Designing an antibody against a cupin

The target is a cupin from Chloroflexota, possibly one domain of a larger protein. Its sequence is: MPAEAVHTRHQPGTSRPTDDALETLIRAEGVEPHWWSNTGGDRYQLHQHSYHKVLYCAAGSVTFQLPGSGEQILLRPGDRLDLPPGIGHTAFVGRDGVRCVEGWVP

The site centers on the stretch from N38 to Q48, which runs from strand into loop. Beside it lie Q65, P67 and a second stretch from G88 to R95.

The binder is an antibody Fv, which starts as: VH: QVQLQQSGAELVRPGTSVKVSCKASGYTFTDNTIQWIKQRPGQGLEWIGVIYPGDDLTDYNANFKGKATLTADKSSSIVYMQLSSLTSDDSAVYFCARPLSEKTFYLAYWGQGTTLTVSS VL: DVVMTQTPLSLPVSLGDQASISCSSSQSLELYEDFTALHWYLQKPGQSPKLLIYKVSNRDSGVPDRFSGSGSGTYFTLKISRVEAEDLGVYFCSQDLQIRRTFGGGTKLEIK

Predicted structure:
């Protein structure tokens, strides 16, 4: 079932998951991984998706901003974010950039 | 060349509604936001809200919820702002504006403004 | 909401003078050390606002080097080293820590 609410899970400890481990987690959701990266200081415009986005930070950092609730969500390597369909969001990329992998759950 | 062309000045009575347009050109309409800003005579700038035509998302300043409604027409590349239940406090110049790029928030492109006068 | 306060409200000058405009914010505008969401706009008489300086100190394309911005945290300054007639108008500082932005009250730069 798609996520019903915004949910964040932080990676415990100091270890950084491998790219293969993150892809395995995305494939366990029944979908294919899609990698992306952005430069430090980049800001994402307001948008949403018609699908449930499962997102893992692999390197660097990014902060998601939810104008509807006012919530801000920092993702560091290993952290997961679930964005339900229709949830408006913006983001800003941390100083050292970000690399993420996501899956698009119908 | 990015251009935002707004509809002309409006003179309206209190208690009515008005619809102001902002026609976008020179870029892919669905790839960026259009934001609206109010400037009352002799006063500063007040952010009204934003629309992202790519997925029809909007967000509003709390002071304009119930006052302003933003919509987009993708086929014509026009954003509309409807203002309802007009009072003299709504008399102002209204600007539409767009960020420099998909990766920035600061507003680099501005429409020429639409003057609204609400007069009894 | 982040409150932006500008001083002075009116700044009368002679051509060739140095001008200085201050802007303060009710909270820090730093997203991180080298990224501060503070921008300056100039509105010339009868025109729409135009971006002048972004992220504290970066001049927009075509903005002369007599304009400089500085500051950090909650306090920022815009300076014009030698005012020219084309510089007259109202200057606004603005923050966009999030998409819901706010503006300072404006500073009118005008001839004595």
């Amino acid at each position: 079932m798609p996520a019903e609410a915004v949910h964040t899970r932080h990676q415990p400890g100091t270890s950084r998951p491998t790219d293969d481990a993150l892809e395995t987690l995305i494939r366990a959701e029944g979908v294919e991984p899609h990698w992306w990266s952005n430069t430090g200081g980049d800001r994402y415009q307001l948008h949403q998706h018609s699908y449930h986005k499962v997102l893992y930070c692999a390197a660097g950092s990014v902060t998601f901003q939810l104008p509807g609730s006012g919530e801000q969500i920092l993702l560091r390597p290993g952290d997961r974010l679930d964005l339900p369909p229709g949830i408006g969001h913006t983001a800003f990329v941390g100083r050292d950039g970000v690399r993420c992998v996501e899956g698009w759950v119908p | 060349q990015v251009q935002l062309q707004q509809s002309g000045a409006e003179l309206v009575r209190p208690g009515t509604s008005v619809k102001v347009s902002c026609k976008a050109s020179g870029y892919t309409f669905t790839d960026n936001t259009i934001q609206w800003i109010k400037q009352r005579p002799g006063q500063g700038l007040e952010w009204i809200g934003v629309i992202y035509p790519g997925d029809d998302l909007t967000d509003y300043n709390a002071n304009f919820k119930g006052k302003a409604t933003l919509t987009a027409d993708k086929s014509s590349s026009i954003v509309y702002m409807q203002l309802s239940s007009l009072t003299s406090d709504d008399s102002a110049v209204y600007f539409c504006a767009r960020p420099l790029s998909e990766k920035t928030f600061y507003l680099a492109y501005w429409g020429q403004g639409t003057t609204l006068t609400v007069s009894s | 909401d982040v409150v932006m306060t500008q001083t002075p409200l009116s700044l009368p000058v002679s051509l060739g003078d140095q001008a200085s405009i201050s802007c303060s914010s009710s909270q820090s505008l730093e997203l991180y050390e080298d990224f501060t969401a503070l921008h300056w706009y100039l509105q010339k008489p009868g025109q729409s606002p135009k971006l002048l300086i972004y992220k504290v100190s970066n001049r927009d394309s075509g903005v002369p080097d007599r304009f400089s911005g500085s500051g950090s945290g909650t306090y920022f300054t815009l300076k014009i080293s030698r005012v020219e007639a084309e510089d007259l108008g109202v200057y606004f500082c603005s923050q966009d820590l999030q998409i819901r932005r706010t503006f300072g009250g404006g500073t009118k730069l005008e001839i004595k």

Binder residues carry H: for the heavy chain or L: for the light, and target residues have no prefix. Numbering is sequential along each chain. All complexes are modeled, and every binding outcome is predicted from them rather than measured.

The first round tries L:D34V, and predicted affinity is lower than at the start. The CDR-L1 aspartate forms a salt bridge with R95, whereas valine rests against F92 and G94. The nonpolar contact apparently does not repay the lost charge pair.

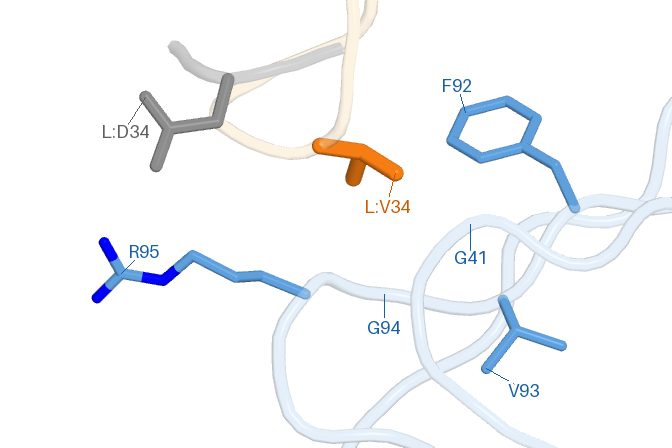
L:D34V near F92, G94 and R95, with the old side chain gray, the new one orange and target residues blue. Dashes in these pictures mark polar contacts in a single prediction; the discussion ignores those that don't recur across predictions.

Next door, L:F35L is predicted to bind more tightly. Phenylalanine touches only G41, while leucine also reaches F92, and L:Y32 gains hydrogen bonds to the backbone of V93 and R95. The smaller, still hydrophobic side chain may let the loop settle better. This becomes the best design so far.

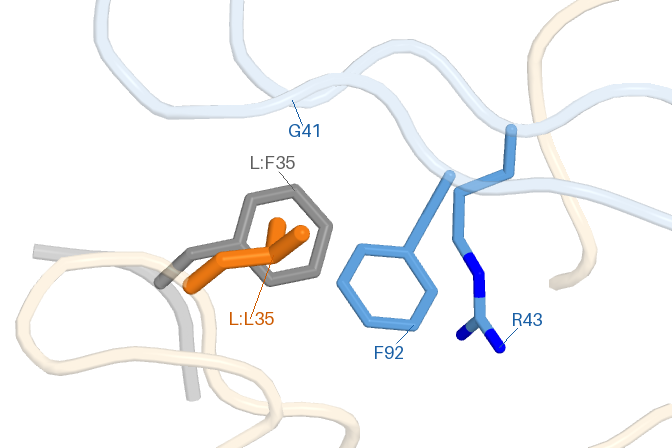
L:F35L with G41, R43 and F92.

With H:K103F/L:L35T/L:L97N, predicted affinity is much lower. In CDR-H3, phenylalanine gives up the lysine's hydrogen bond to N38 and salt bridge with D42, and lies against D42 and Y44. Threonine loses F92 and only grazes G41, while asparagine in CDR-L3 keeps the backbone bonds to R43 and Q65. This round alone cannot assign the blame.

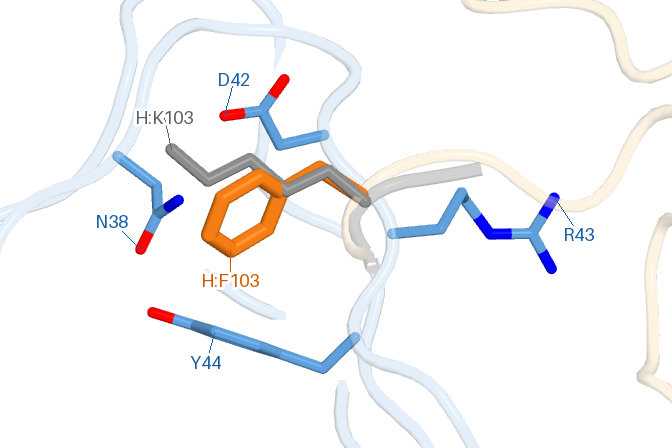
H:K103F with N38, D42, R43 and Y44.

H:K103F/L:I99V gives higher predicted affinity, and both mutations are carried forward. The ring covers N38, D42 and Y44 and preserves the backbone pairing with R43. Valine in CDR-L3 keeps P67 and adds L46, and H:N32 and H:T33 gain hydrogen bonds to Q45. Credit cannot be split, but the previous loss now seems more likely to stem from that round's light chain mutations.

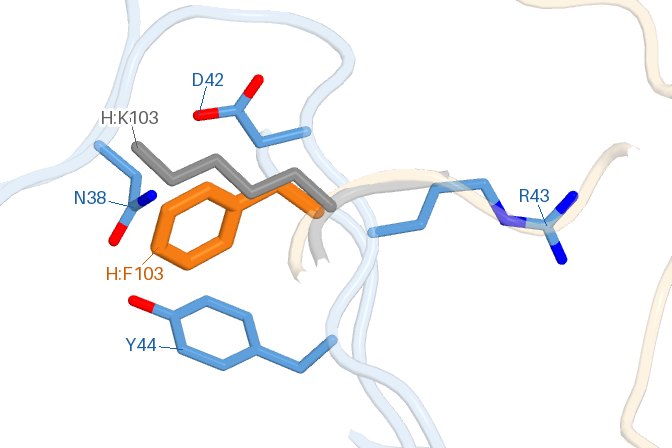
H:K103F beside N38, D42, R43 and Y44.

The design with H:E102D is predicted to bind more weakly. Neither acid makes much contact with the target, but H:N32 and H:T33 lose their bonds to Q45. The cost may therefore be indirect, through a shift in the loops.

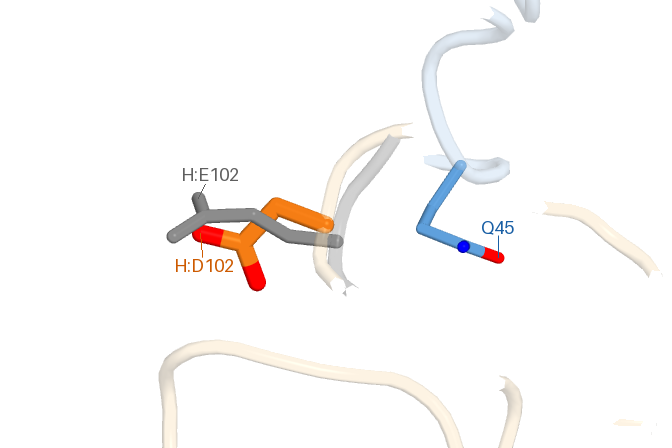
H:E102D near Q45.

For H:Y52N/H:L57V/H:T104S, predicted affinity is higher, making this the best design so far. In CDR-H2, a tyrosine leaning on H47 gives way to an asparagine that hydrogen bonds to the backbone of L46, and valine retains the leucine's contacts with L46, H47 and Q48. Serine in CDR-H3 loses a backbone bond with R43. The asparagine is a plausible contributor, since a short amide suits exposed backbone.

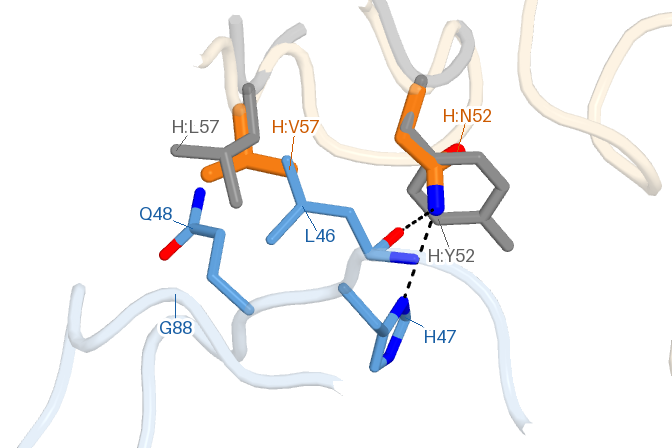
H:Y52N/H:L57V with L46, H47 and Q48.

H:T33S leaves predicted affinity about the same and is not kept. Serine preserves this CDR-H1 position's hydrogen bonds to Q45 and loses only the packing, so the hydroxyl seems to matter more than the methyl.

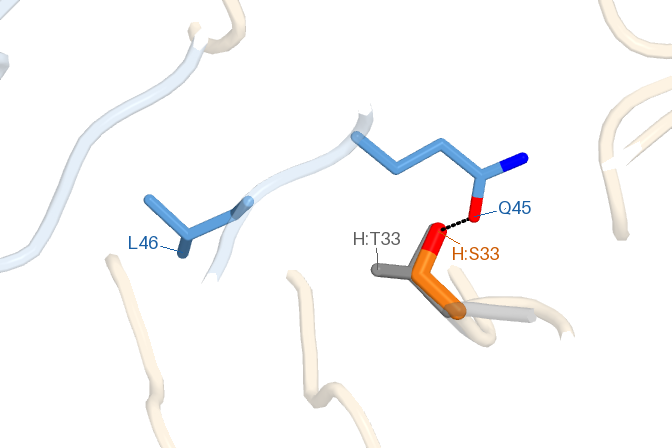
H:T33S with Q45 and L46.

Predicted affinity is essentially unchanged by H:E102N, so glutamate stays. Both residues bond to Q45 through their backbone. The charge looks dispensable, though these contacts do not explain why asparagine is tolerated when aspartate was not.

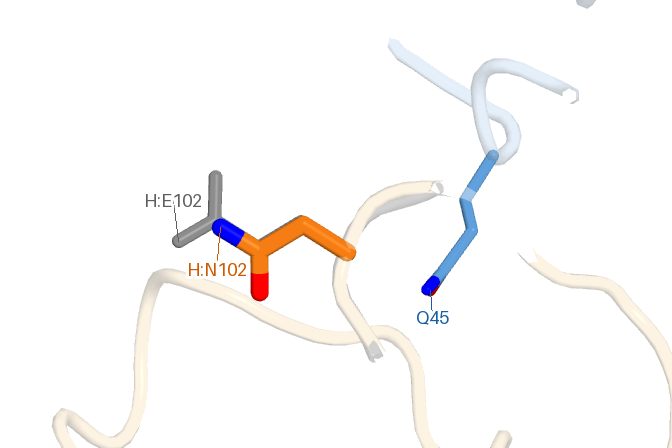
H:E102N near Q45.

L:L31F/L:Q98T is predicted to bind more weakly. Phenylalanine meets R43 and F92 as leucine does, and position L:98 stays at the fringe of the interface. However, L:Y32 loses hydrogen bonds to the backbone of G41, V93 and R95, which may account for the decline.

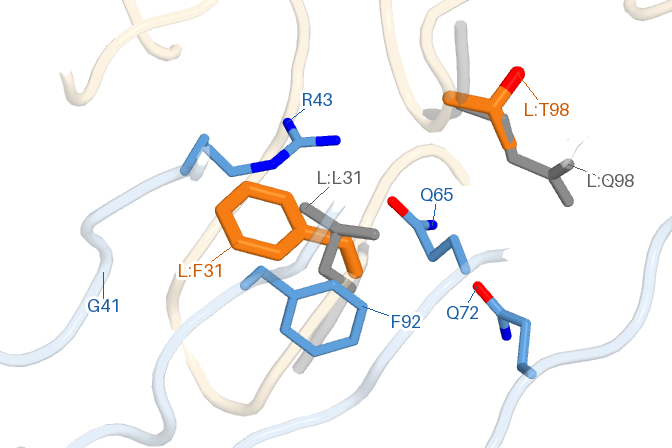
L:L31F/L:Q98T with R43, Q65 and F92.

The reversion H:V57L makes little difference to predicted affinity, and valine remains. Both side chains lie along L46, H47 and Q48, so the earlier triple mutation probably owed little to this position.

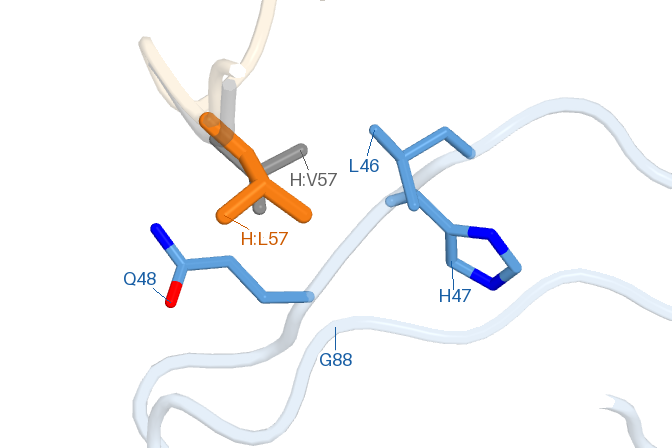
H:V57L with L46, H47 and Q48.

With L:L31F/L:D34E/L:L97M, predicted affinity holds roughly level, and nothing is adopted. Phenylalanine again contacts R43 and F92, and methionine keeps the backbone bonds to R43 and Q65. Glutamate preserves the salt bridge to R95, although L:E33 loses its own. Unlike the earlier valine, it conserves the charge that suits this arginine.

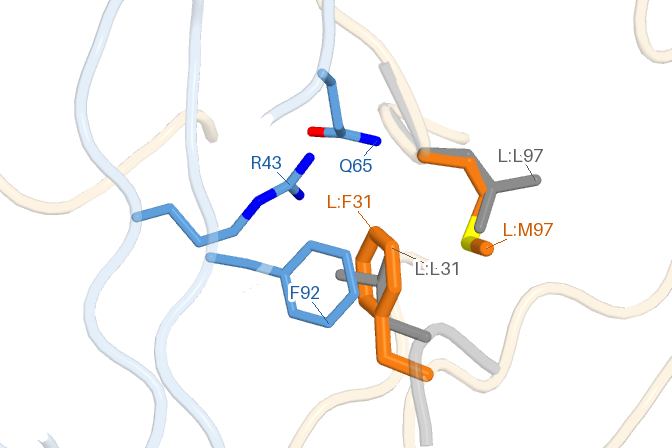
L:L31F/L:L97M with R43, Q65 and F92.

H:D59F/H:P99S/L:Y32D also has about the same predicted affinity and is set aside. Of the tyrosine's many contacts, aspartate retains only a bond to the R95 backbone. Meanwhile phenylalanine in CDR-H2 reaches P67, and serine in CDR-H3 trades packing against Q45 for a hydrogen bond. Gains may offset losses, or the tyrosine may matter less than its contacts suggest.

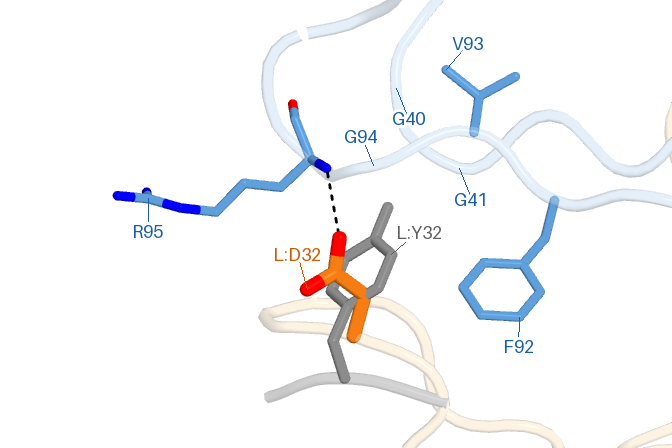
L:Y32D with G41, F92, V93 and R95.

Predicted affinity is lower for H:F105Y/L:E33M/L:L97W. Tyrosine in CDR-H3 adds hydrogen bonds to T90 and the Y44 backbone, and tryptophan reaches G70 and Q72, but methionine forfeits a salt bridge with R95. That loss, or the cost of burying a hydroxyl, could outweigh the additions. More contacts need not mean a better interface.

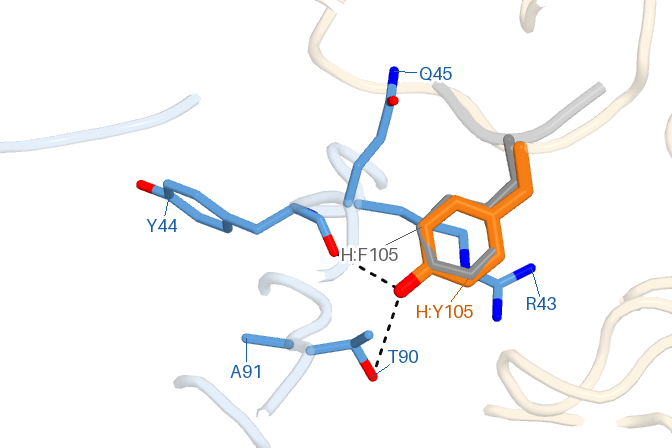
H:F105Y with R43, Y44, Q45 and T90.

The double reversion H:N52Y/H:V57L is predicted to bind more weakly. Leucine keeps the valine's contacts, while tyrosine returns to H47 and sacrifices the bond to the L46 backbone. Because H:V57L alone was neutral, the comparison points to H:N52 as the valuable residue.

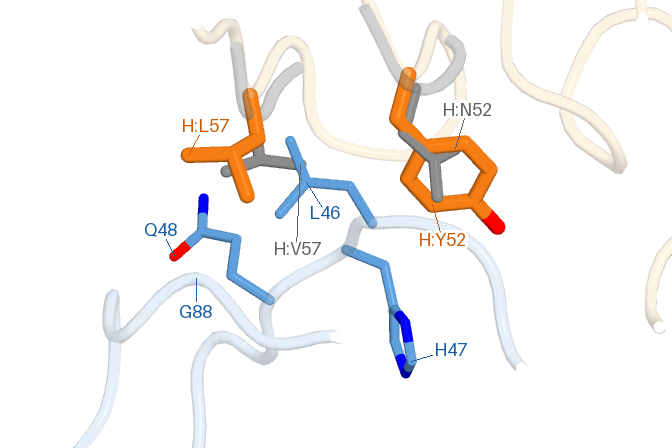
H:N52Y/H:V57L with L46, H47 and Q48.

H:F103N/H:F105K/L:V99L has far lower predicted affinity. Asparagine loses N38 and Y44. Lysine loses Y44, Q45 and T90 and puts a positive charge near R43, while leucine touches L46 and P67. Lost aromatic packing and charge repulsion are the likely causes.

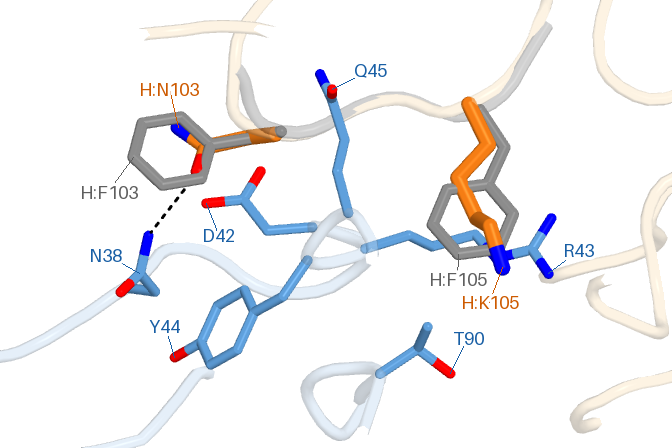
H:F103N/H:F105K with N38, R43, Y44, Q45 and T90.

The pair H:T33F/L:L97F is predicted to bind much more weakly. The ring at H:33 touches Q45 but loses both hydrogen bonds, and H:D55 loses its bonds with Q48. Position L:97 keeps its backbone bonds, so suspicion falls mainly on bulk at H:33, though neither mutation is tested alone.

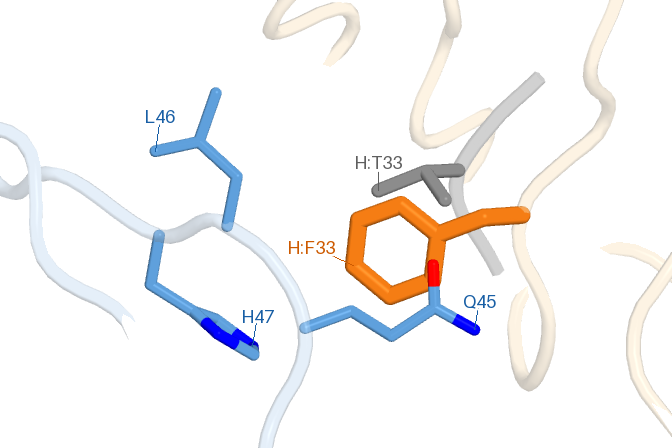
H:T33F with Q45, L46 and H47.

For H:S101P/L:L31I/L:L35D, predicted affinity is much lower. Proline, which has no backbone NH and constrains CDR-H3, loses the bond to Q45. Isoleucine keeps R43 and F92, but aspartate loses F92 and scarcely meets G41. As with the earlier threonine, a polar residue at L:35 accompanies a large loss, although the proline may share responsibility.

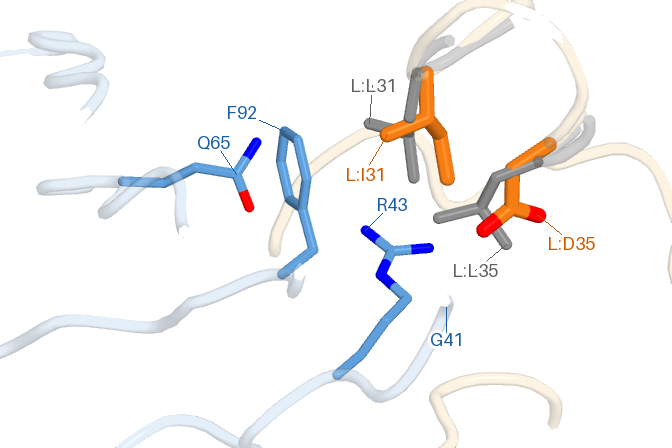
L:L31I/L:L35D with G41, R43 and F92.

H:D55Y/L:L31G gives lower predicted affinity. Tyrosine in CDR-H2 bonds to H47 and reaches H49 but drops the bond to the Q48 backbone. Glycine gives up R43 and nearly all contact with F92, and L:Y32 loses two hydrogen bonds. Either mutation could be responsible.

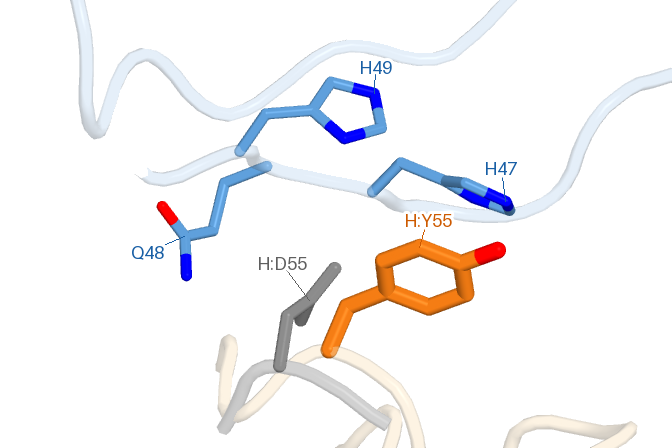
H:D55Y with H47, Q48 and H49.

The best design overall carries H:Y52N/H:L57V/H:K103F/H:T104S/L:F35L/L:I99V. It is predicted to bind far more tightly than the start, with a confidently modeled interface. Its sequence is: VH: QVQLQQSGAELVRPGTSVKVSCKASGYTFTDNTIQWIKQRPGQGLEWIGVINPGDDVTDYNANFKGKATLTADKSSSIVYMQLSSLTSDDSAVYFCARPLSEFSFYLAYWGQGTTLTVSS VL: DVVMTQTPLSLPVSLGDQASISCSSSQSLELYEDLTALHWYLQKPGQSPKLLIYKVSNRDSGVPDRFSGSGSGTYFTLKISRVEAEDLGVYFCSQDLQVRRTFGGGTKLEIK

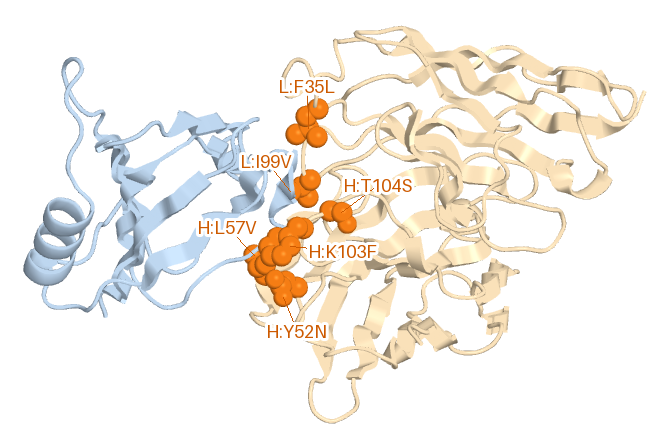
The final complex, with the target pale blue, the binder pale orange and side chains that differ from the start as orange spheres.

Against this target, the predictions favor small polar residues along the loop from Q45 to Q48: threonine or serine at H:33 for Q45, asparagine at H:52 for the L46 backbone, and aspartate at H:55 for Q48. Valine or leucine serves at H:57. They favor phenylalanines at H:103 and H:105 around R43 and Y44, leucine at L:35 and a hydrophobic residue at L:31 against F92, and acids at L:33 and L:34 facing R95. L:D96 pairs with R43 in the final model but is untested, and L:97 bonds through its backbone.

The predictions disfavor valine at L:34, tyrosine at H:52 and aspartate at H:102. On the less certain evidence of combined mutations, they also argue against positive charge beside R43, bulk at H:33, proline at H:101, glycine at L:31 and polar side chains at L:35.